# Shaping a minibinder for an anti-anti-sigma factor

The target, an anti-anti-sigma factor from *Thiothrix eikelboomii*: MSITENSIRISRQADHTVITLQGVLDQELSSNLVPLVSKVAPPIIFDLRQVSYVTAAGSRVILGYYQSFGVKPILRYANQNIIELLDLTGTLNYVSLAEDEPITTAN

The starting binder, 72 residues long: SRWVAYVGNALDILEVRLESDDEGIRLQGLNNLPALRRYMEERGITEPEVIRQFEEFRRRHAPKLARLAALI

Backbone model:
């Protein structure tokens, strides 16, 4: 399913920033995302729960963040199709998956 | 077919890797192209248009791929 309504929400926490994305991480969403994340110091979390798919434009933003800050962005709630695509293309080497070892925050 | 779109997107993502300013990212991308080919073979993806996309990508980037292979 492709959702044509894209959205970006930023939530700044004390020790990290969460970027919640909705729709398809395509050229349109990515062009809006670049200026926002270029000013966000690590750690950054991309919440992909409401993201159905990722294109090359989206992968460029993710990879570009790593290249700019030298710190892997964290992806959480990516669906299986996204994980498989990023793994197959080797892009997974430049991110951390939150679900590998979910962090319990409110202890 | 769905494979035309899927493989096309995967190749586009690999292109982002191959055009990176970071040599390590470019070099690691070299290994992912054969991995994609093996994935296609394992899944029985034999549609001629999909194969043509893959081979055209390889031909288009042949000089860069050759330069990267020479570094290892």
């Amino acid at each position: 399913m492709s959702i044509t309504e894209n959205s970006i929400r930023i939530s700044r926490q004390a020790d990290h920033t969460v970027i919640t994305l909705q729709g398809v991480l395509d050229q349109e969403l990515s062009s809006n995302l670049v200026p926002l994340v270029s000013k966000v110091a690590p750690p950054i979390i991309f919440d992909l729960r409401q993201v159905s798919y990722v294109t090359a434009a989206g992968s460029r933003v993710i990879l570009g963040y790593y290249q700019s800050f030298g710190v892997k962005p964290i992806l959480r709630y990516a669906n299986q199709n996204i994980i498989e695509l990023l793994d197959l293309t080797g892009t997974l080497n430049y991110v951390s998956l939150a679900e590998d070892e979910p962090i319990t925050t409110a202890n | 077919s769905r494979w035309v779109a899927y493989v096309g997107n995967a190749l586009d993502i690999l292109e982002v890797r191959l055009e990176s300013d970071d040599e390590g990212i470019r070099l690691q991308g070299l290994n992912n192209l054969p991995a994609l080919r093996r994935y296609m073979e394992e899944r029985g993806i034999t549609e001629p248009e999909v194969i043509r996309q893959f081979e055209e990508f390889r031909r288009r980037h042949a000089p860069k791929l050759a330069r990267l292979a020479a570094l290892i």

The site centres on the target's helical residues Ala56, Ser59, Leu85, Leu88 and Thr89. Its Tyr53 and Glu84 lie toward one end, and Leu63, Gln67 and Tyr94 toward the other. The binder covers this surface with helices 1 and 2 and their connecting loop.

All structures and binding effects here are computed, not measured. Each trial mutates the best design so far, called the reference, and is compared with it.

## 1. D22E/L36G

What does D22E/L36G do to complex formation?

It is predicted to be strongly disfavoured. The binder's Leu36, in helix 2, rests against target Leu88; glycine removes that contact and may loosen the helix. In the binder's loop, Glu22 loses the marginal contact Asp22 has with target Gln67. The glycine seems the likelier cause, but neither mutation is tested alone.

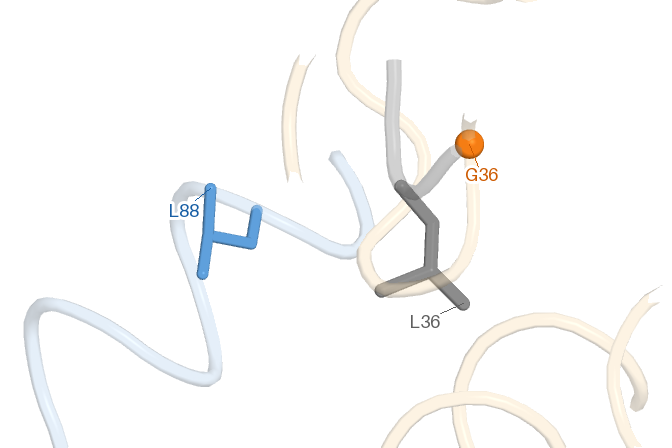
L36G beside target Leu88, with the old side chain gray, the new orange and target residues blue. The close-ups each come from a single predicted structure, whose polar contacts are dashed; the text counts only contacts that most of the models share.

## 2. I13M/A35V

Is the I13M/A35V version a better binder than the reference?

Yes, it is predicted to bind better, and it becomes the reference. In helix 1, Met13 keeps isoleucine's contacts with target Ala56, Ser59, Leu85 and Thr89 and adds Val54, Thr55 and Leu86. Its longer, flexible chain plausibly fills this patch more fully. Val35, in helix 2, only grazes target Leu88, as alanine does, though this trial cannot divide the credit.

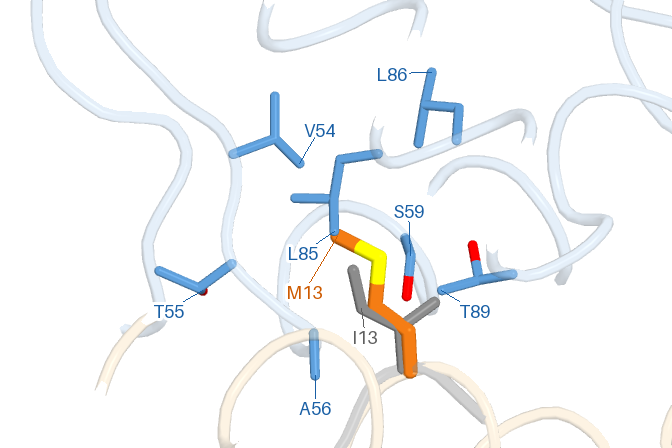
I13M among target Val54, Thr55, Ala56, Ser59, Leu85, Leu86 and Thr89.

## 3. M13V/S20T

Does M13V/S20T hurt binding?

Yes, it is predicted to hurt. The binder's Val13 cannot reach target Val54, Thr55 or Leu86, while Thr20 in its loop preserves serine's hydrogen bond to target Gln67. The shorter chain at position 13 is therefore the more probable cause.

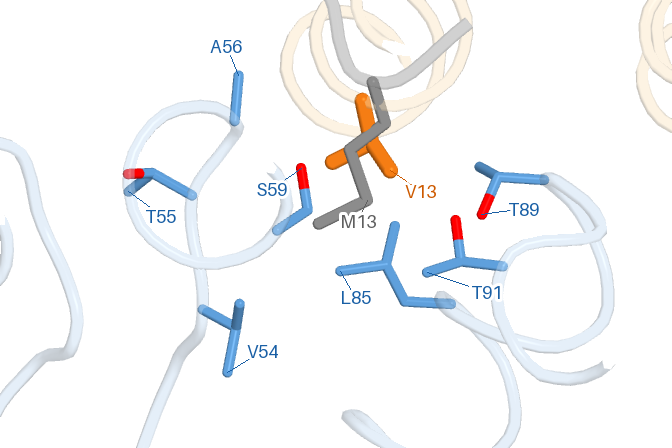
M13V near target Val54, Thr55, Ala56, Ser59, Leu85 and Thr89.

## 4. A10Q/M13E

Would A10Q/M13E count as affinity maturation?

No, predicted affinity falls sharply, and no reliable bound arrangement emerges. Glutamate at binder position 13 would bring charge into a largely nonpolar patch. Glutamine would put a long polar chain where Ala10, in helix 1, skims target Leu85 and Thr89. Either could be responsible.

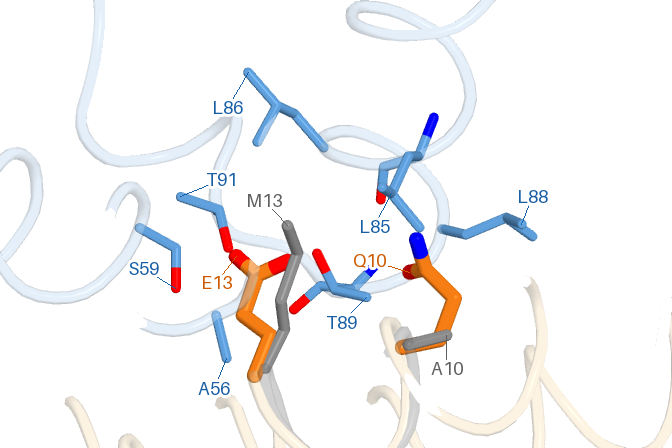
A10Q/M13E laid onto the reference pose, near target Ala56, Ser59, Leu85 and Thr89.

## 5. A10G

Is A10G favourable or unfavourable for binding?

It is predicted to be very unfavourable, leaving the binder's placement uncertain. Alanine's light contacts with target Leu85 and Thr89 hardly explain so large a loss. Glycine may destabilise helix 1 or leave a packing gap.

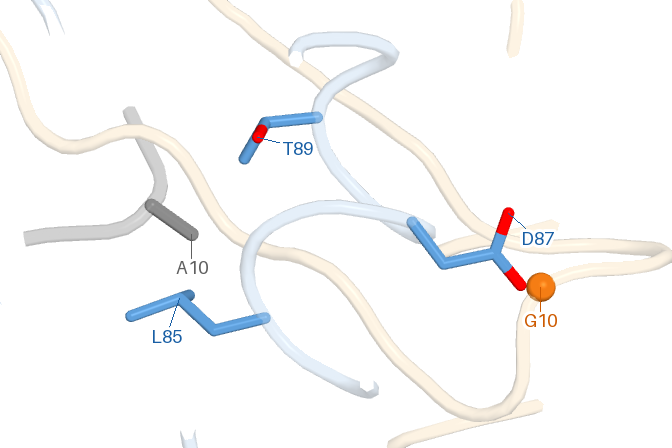
A10G laid onto the reference pose, near target Leu85, Asp87 and Thr89.

## 6. A10E

How does A10E affect complex formation?

The complex is predicted to be heavily disfavoured, again without a dependable docking. Glutamate suits helices, so the likely problem is burying its charge where alanine faces target Leu85 and Thr89.

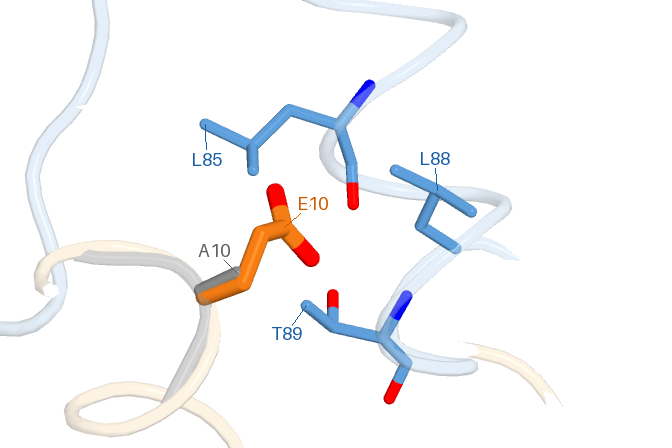
A10E laid onto the reference pose, near target Leu85, Leu88 and Thr89.

## 7. I25G

Does the I25G version bind better than the reference?

No, they are predicted to be on par, and the reference stays. Ile25, in binder helix 2, lies against target Leu63, Gln67 and Tyr94, whereas glycine just brushes Tyr94. New contacts, including binder Arg17 against target Leu63, may compensate.

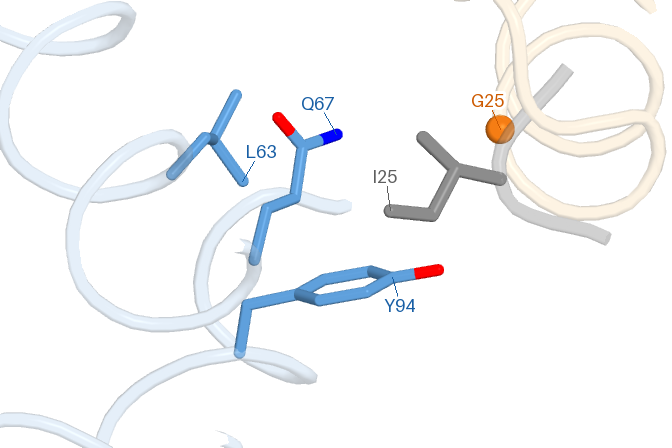
I25G beside target Leu63, Gln67 and Tyr94.

## 8. N9V

Does N9V harm binding?

Yes, modelled binding weakens. Asn9, in binder helix 1, hydrogen-bonds to the backbone of target Val54 and Ala56. Valine touches target Tyr53 and Thr55, but its side chain cannot form those bonds, which probably explains the loss.

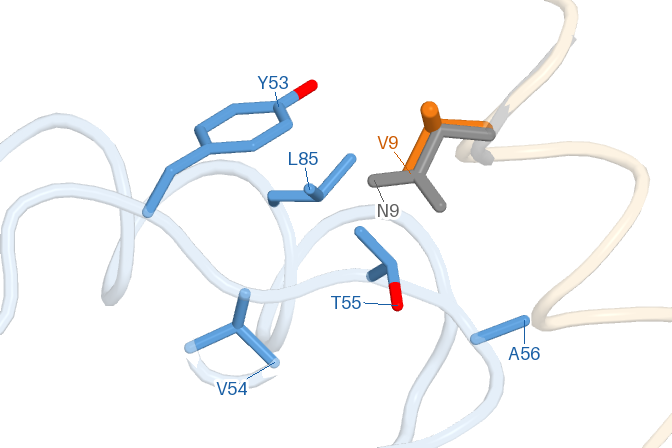
N9V near target Tyr53, Val54, Thr55 and Ala56.

## 9. N31I/Q53A

Would N31I/Q53A mature affinity?

Yes, predicted affinity rises, and both mutations join the reference. Neither position 31 in helix 2 nor 53 in helix 3 steadily touches the target, before or after. Contacts shift elsewhere, with binder Tyr6 gaining a hydrogen bond to target Glu84, but they do not clearly explain the gain.

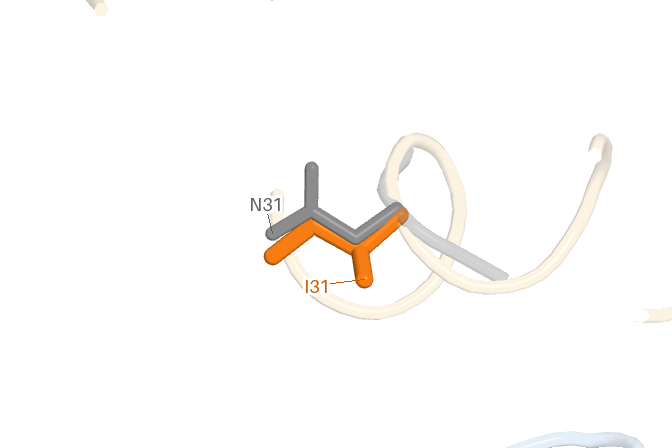
N31I, with no target residue close enough to draw.

## 10. Q28K

Does Q28K work for or against binding?

The prediction is unfavourable. Gln28, in binder helix 2, sits against target Gly90 and Tyr94 and hydrogen-bonds to Asn93. Lysine retains only a faint contact with that tyrosine, suggesting that its longer, positive side chain fits poorly here.

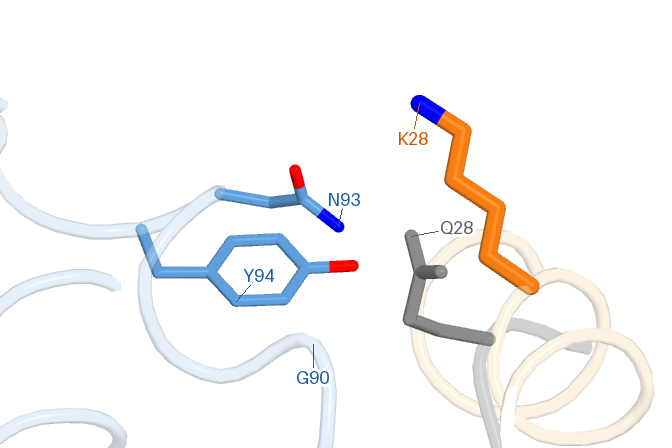
Q28K beside target Gly90, Asn93 and Tyr94.

## 11. R17M

What follows for complex formation from R17M?

It is predicted to be favoured, and R17M is carried forward. In binder helix 1, Arg17 contacts target Leu63 and hydrogen-bonds to Thr91; methionine instead settles against target Gly90 and Tyr94. A neutral chain may cover the aromatic ring without the cost of partly burying a charge.

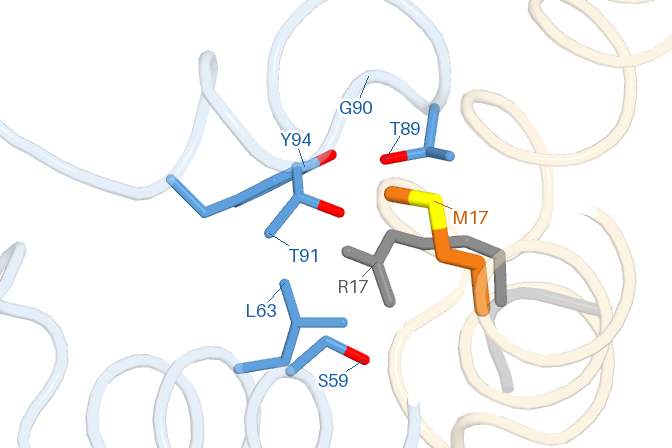
R17M near target Leu63, Gly90, Thr91 and Tyr94.

## 12. V50A/A69E

Is V50A/A69E a better binder than the reference?

No, their computed binding is comparable, so the reference stands. Both positions lie in helix 3, and neither the old nor the new side chains make lasting contact with the target.

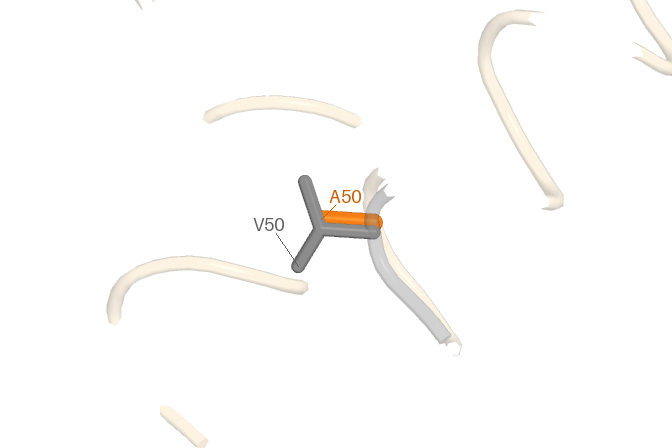
V50A, with no target residue near enough to show.

## 13. L14H/Q28E

Does L14H/Q28E hurt binding?

Yes, weaker binding is predicted. In binder helix 1, His14 still meets target Thr89, and Glu28 in helix 2 even adds a hydrogen bond to target Tyr94. However, binder Asn32 loses its bonds to the backbone of target Asp87 and Leu88. That loss, or burial of more polar groups, may outweigh the gain.

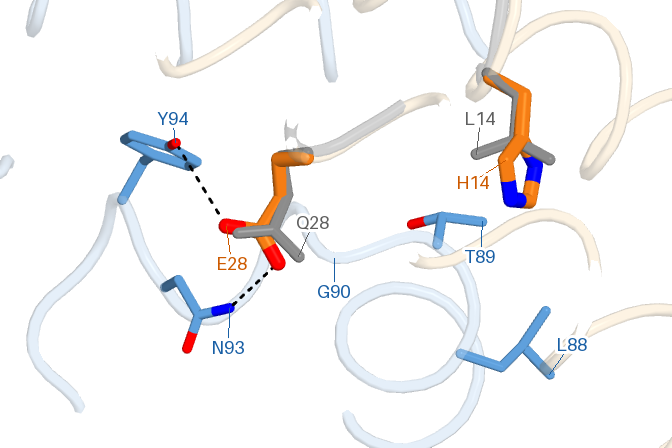
L14H/Q28E near target Leu88, Thr89, Gly90, Asn93 and Tyr94.

## 14. I25F/N32L

Is I25F/N32L an affinity-maturing change?

No, it erodes predicted affinity. The binder's Phe25 extends isoleucine's contacts to target Leu63 and Tyr66. Its Leu32, also in helix 2, stays against target Thr89 but forfeits asparagine's hydrogen bonds to the Asp87 and Leu88 backbone. Extra packing apparently fails to repay those bonds, although the ring could itself be disruptive.

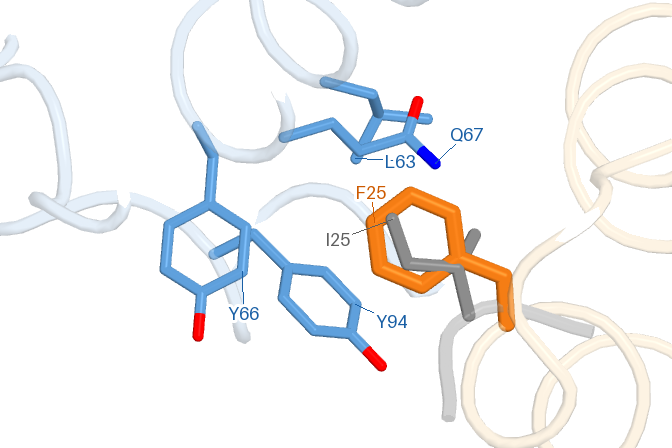
I25F beside target Leu63, Tyr66, Gln67 and Tyr94.

## 15. A10S/N32H

Is A10S/N32H favourable or unfavourable?

Neither: it is predicted to be neutral and is not kept. The binder's Ser10 remains small and only lightly engaged. Its His32 preserves the bonds to the backbone of target Asp87 and Leu88 and adds one to Gly90, consistent with hydrogen bonding mattering here.

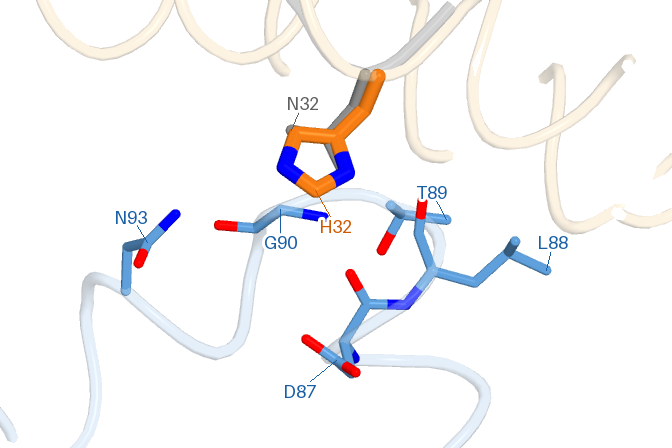
N32H near target Asp87, Leu88, Thr89 and Gly90.

## 16. V35A

What does V35A do to complex formation?

It is predicted to leave it essentially unaffected, so the binder keeps Val35. Both residues merely graze target Leu88. This reversal suggests that I13M supplies the gain in trial 2.

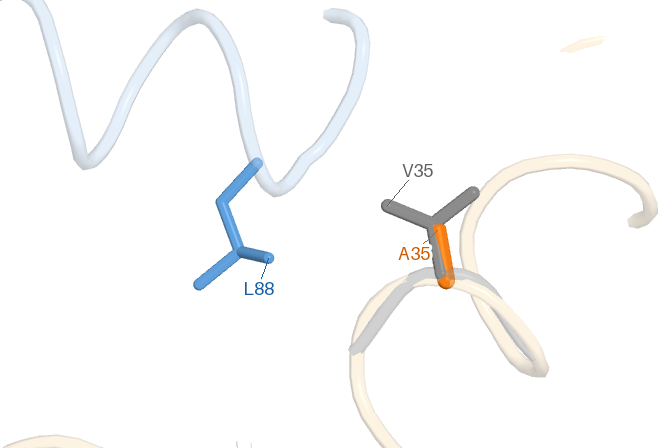
V35A beside target Leu88.

## 17. Y6M/A10L

Does Y6M/A10L bind better than the reference?

No, predicted binding is similar, and the reference holds. In helix 1, Met6 keeps tyrosine's contact with target Leu85 but loses Tyr53. Binder Leu10 nestles against target Leu85 and Leu88, so bulk alone is unlikely to explain the A10E result, though the two mutations here may offset each other.

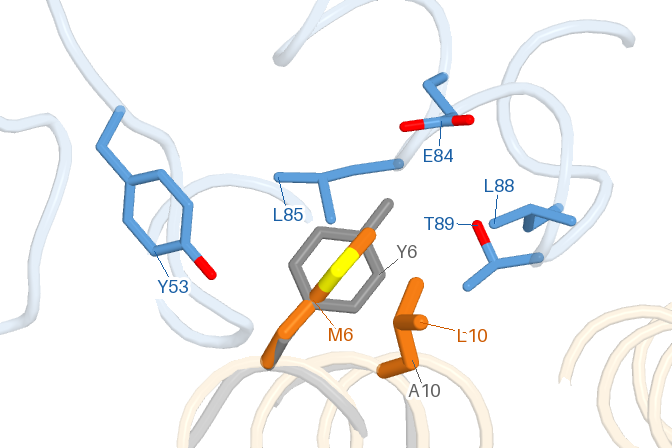
Y6M/A10L near target Tyr53, Leu85, Leu88 and Thr89.

## 18. L36F/Y39D

Does L36F/Y39D harm binding?

No, predicted binding is essentially unchanged, and the pair is not adopted. Both helix 2 positions still lean on target Leu88, which seems to accept varied partners.

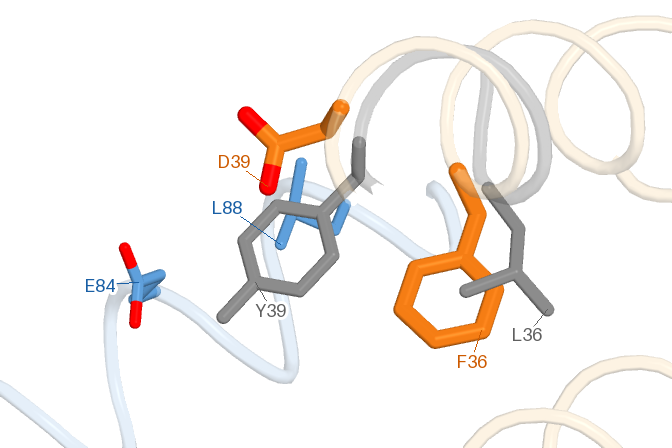
L36F/Y39D beside target Glu84 and Leu88.

## What this target wants

The best design comes from trial 11, carries I13M/R17M/N31I/A35V/Q53A and is predicted to bind far better than the start.

Its sequence: SRWVAYVGNALDMLEVMLESDDEGIRLQGLINLPVLRRYMEERGITEPEVIRAFEEFRRRHAPKLARLAALI

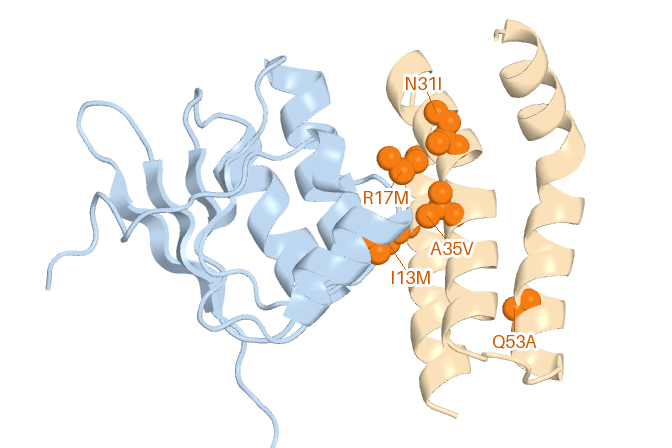
The final complex, with the target pale blue, the binder pale orange and side chains that differ from the start as orange spheres.

On binder helix 1, the predictions favour long, flexible, nonpolar side chains: Met13 against target Ala56, Ser59, Leu85 and Thr89, and Met17 against target Gly90 and Tyr94. Position 10 suits alanine, with serine and leucine tolerated in paired mutations.

Around that core, they favour neutral hydrogen-bonding groups: binder Asn9 and Asn32 (or possibly histidine at 32) for the target's backbone, and binder Gln28 for target Asn93. Position 36 appears to want a hydrophobic cover for target Leu88, while positions 25, 35 and 39 look more forgiving. N31I/Q53A helps as a pair, for unclear reasons.

The predictions argue against glycine or glutamate at binder position 10, valine at 9 and lysine at 28. Less certainly, since the evidence comes from pairs, they also discourage short or charged residues at 13, leucine at 32, glycine at 36 and L14H/Q28E.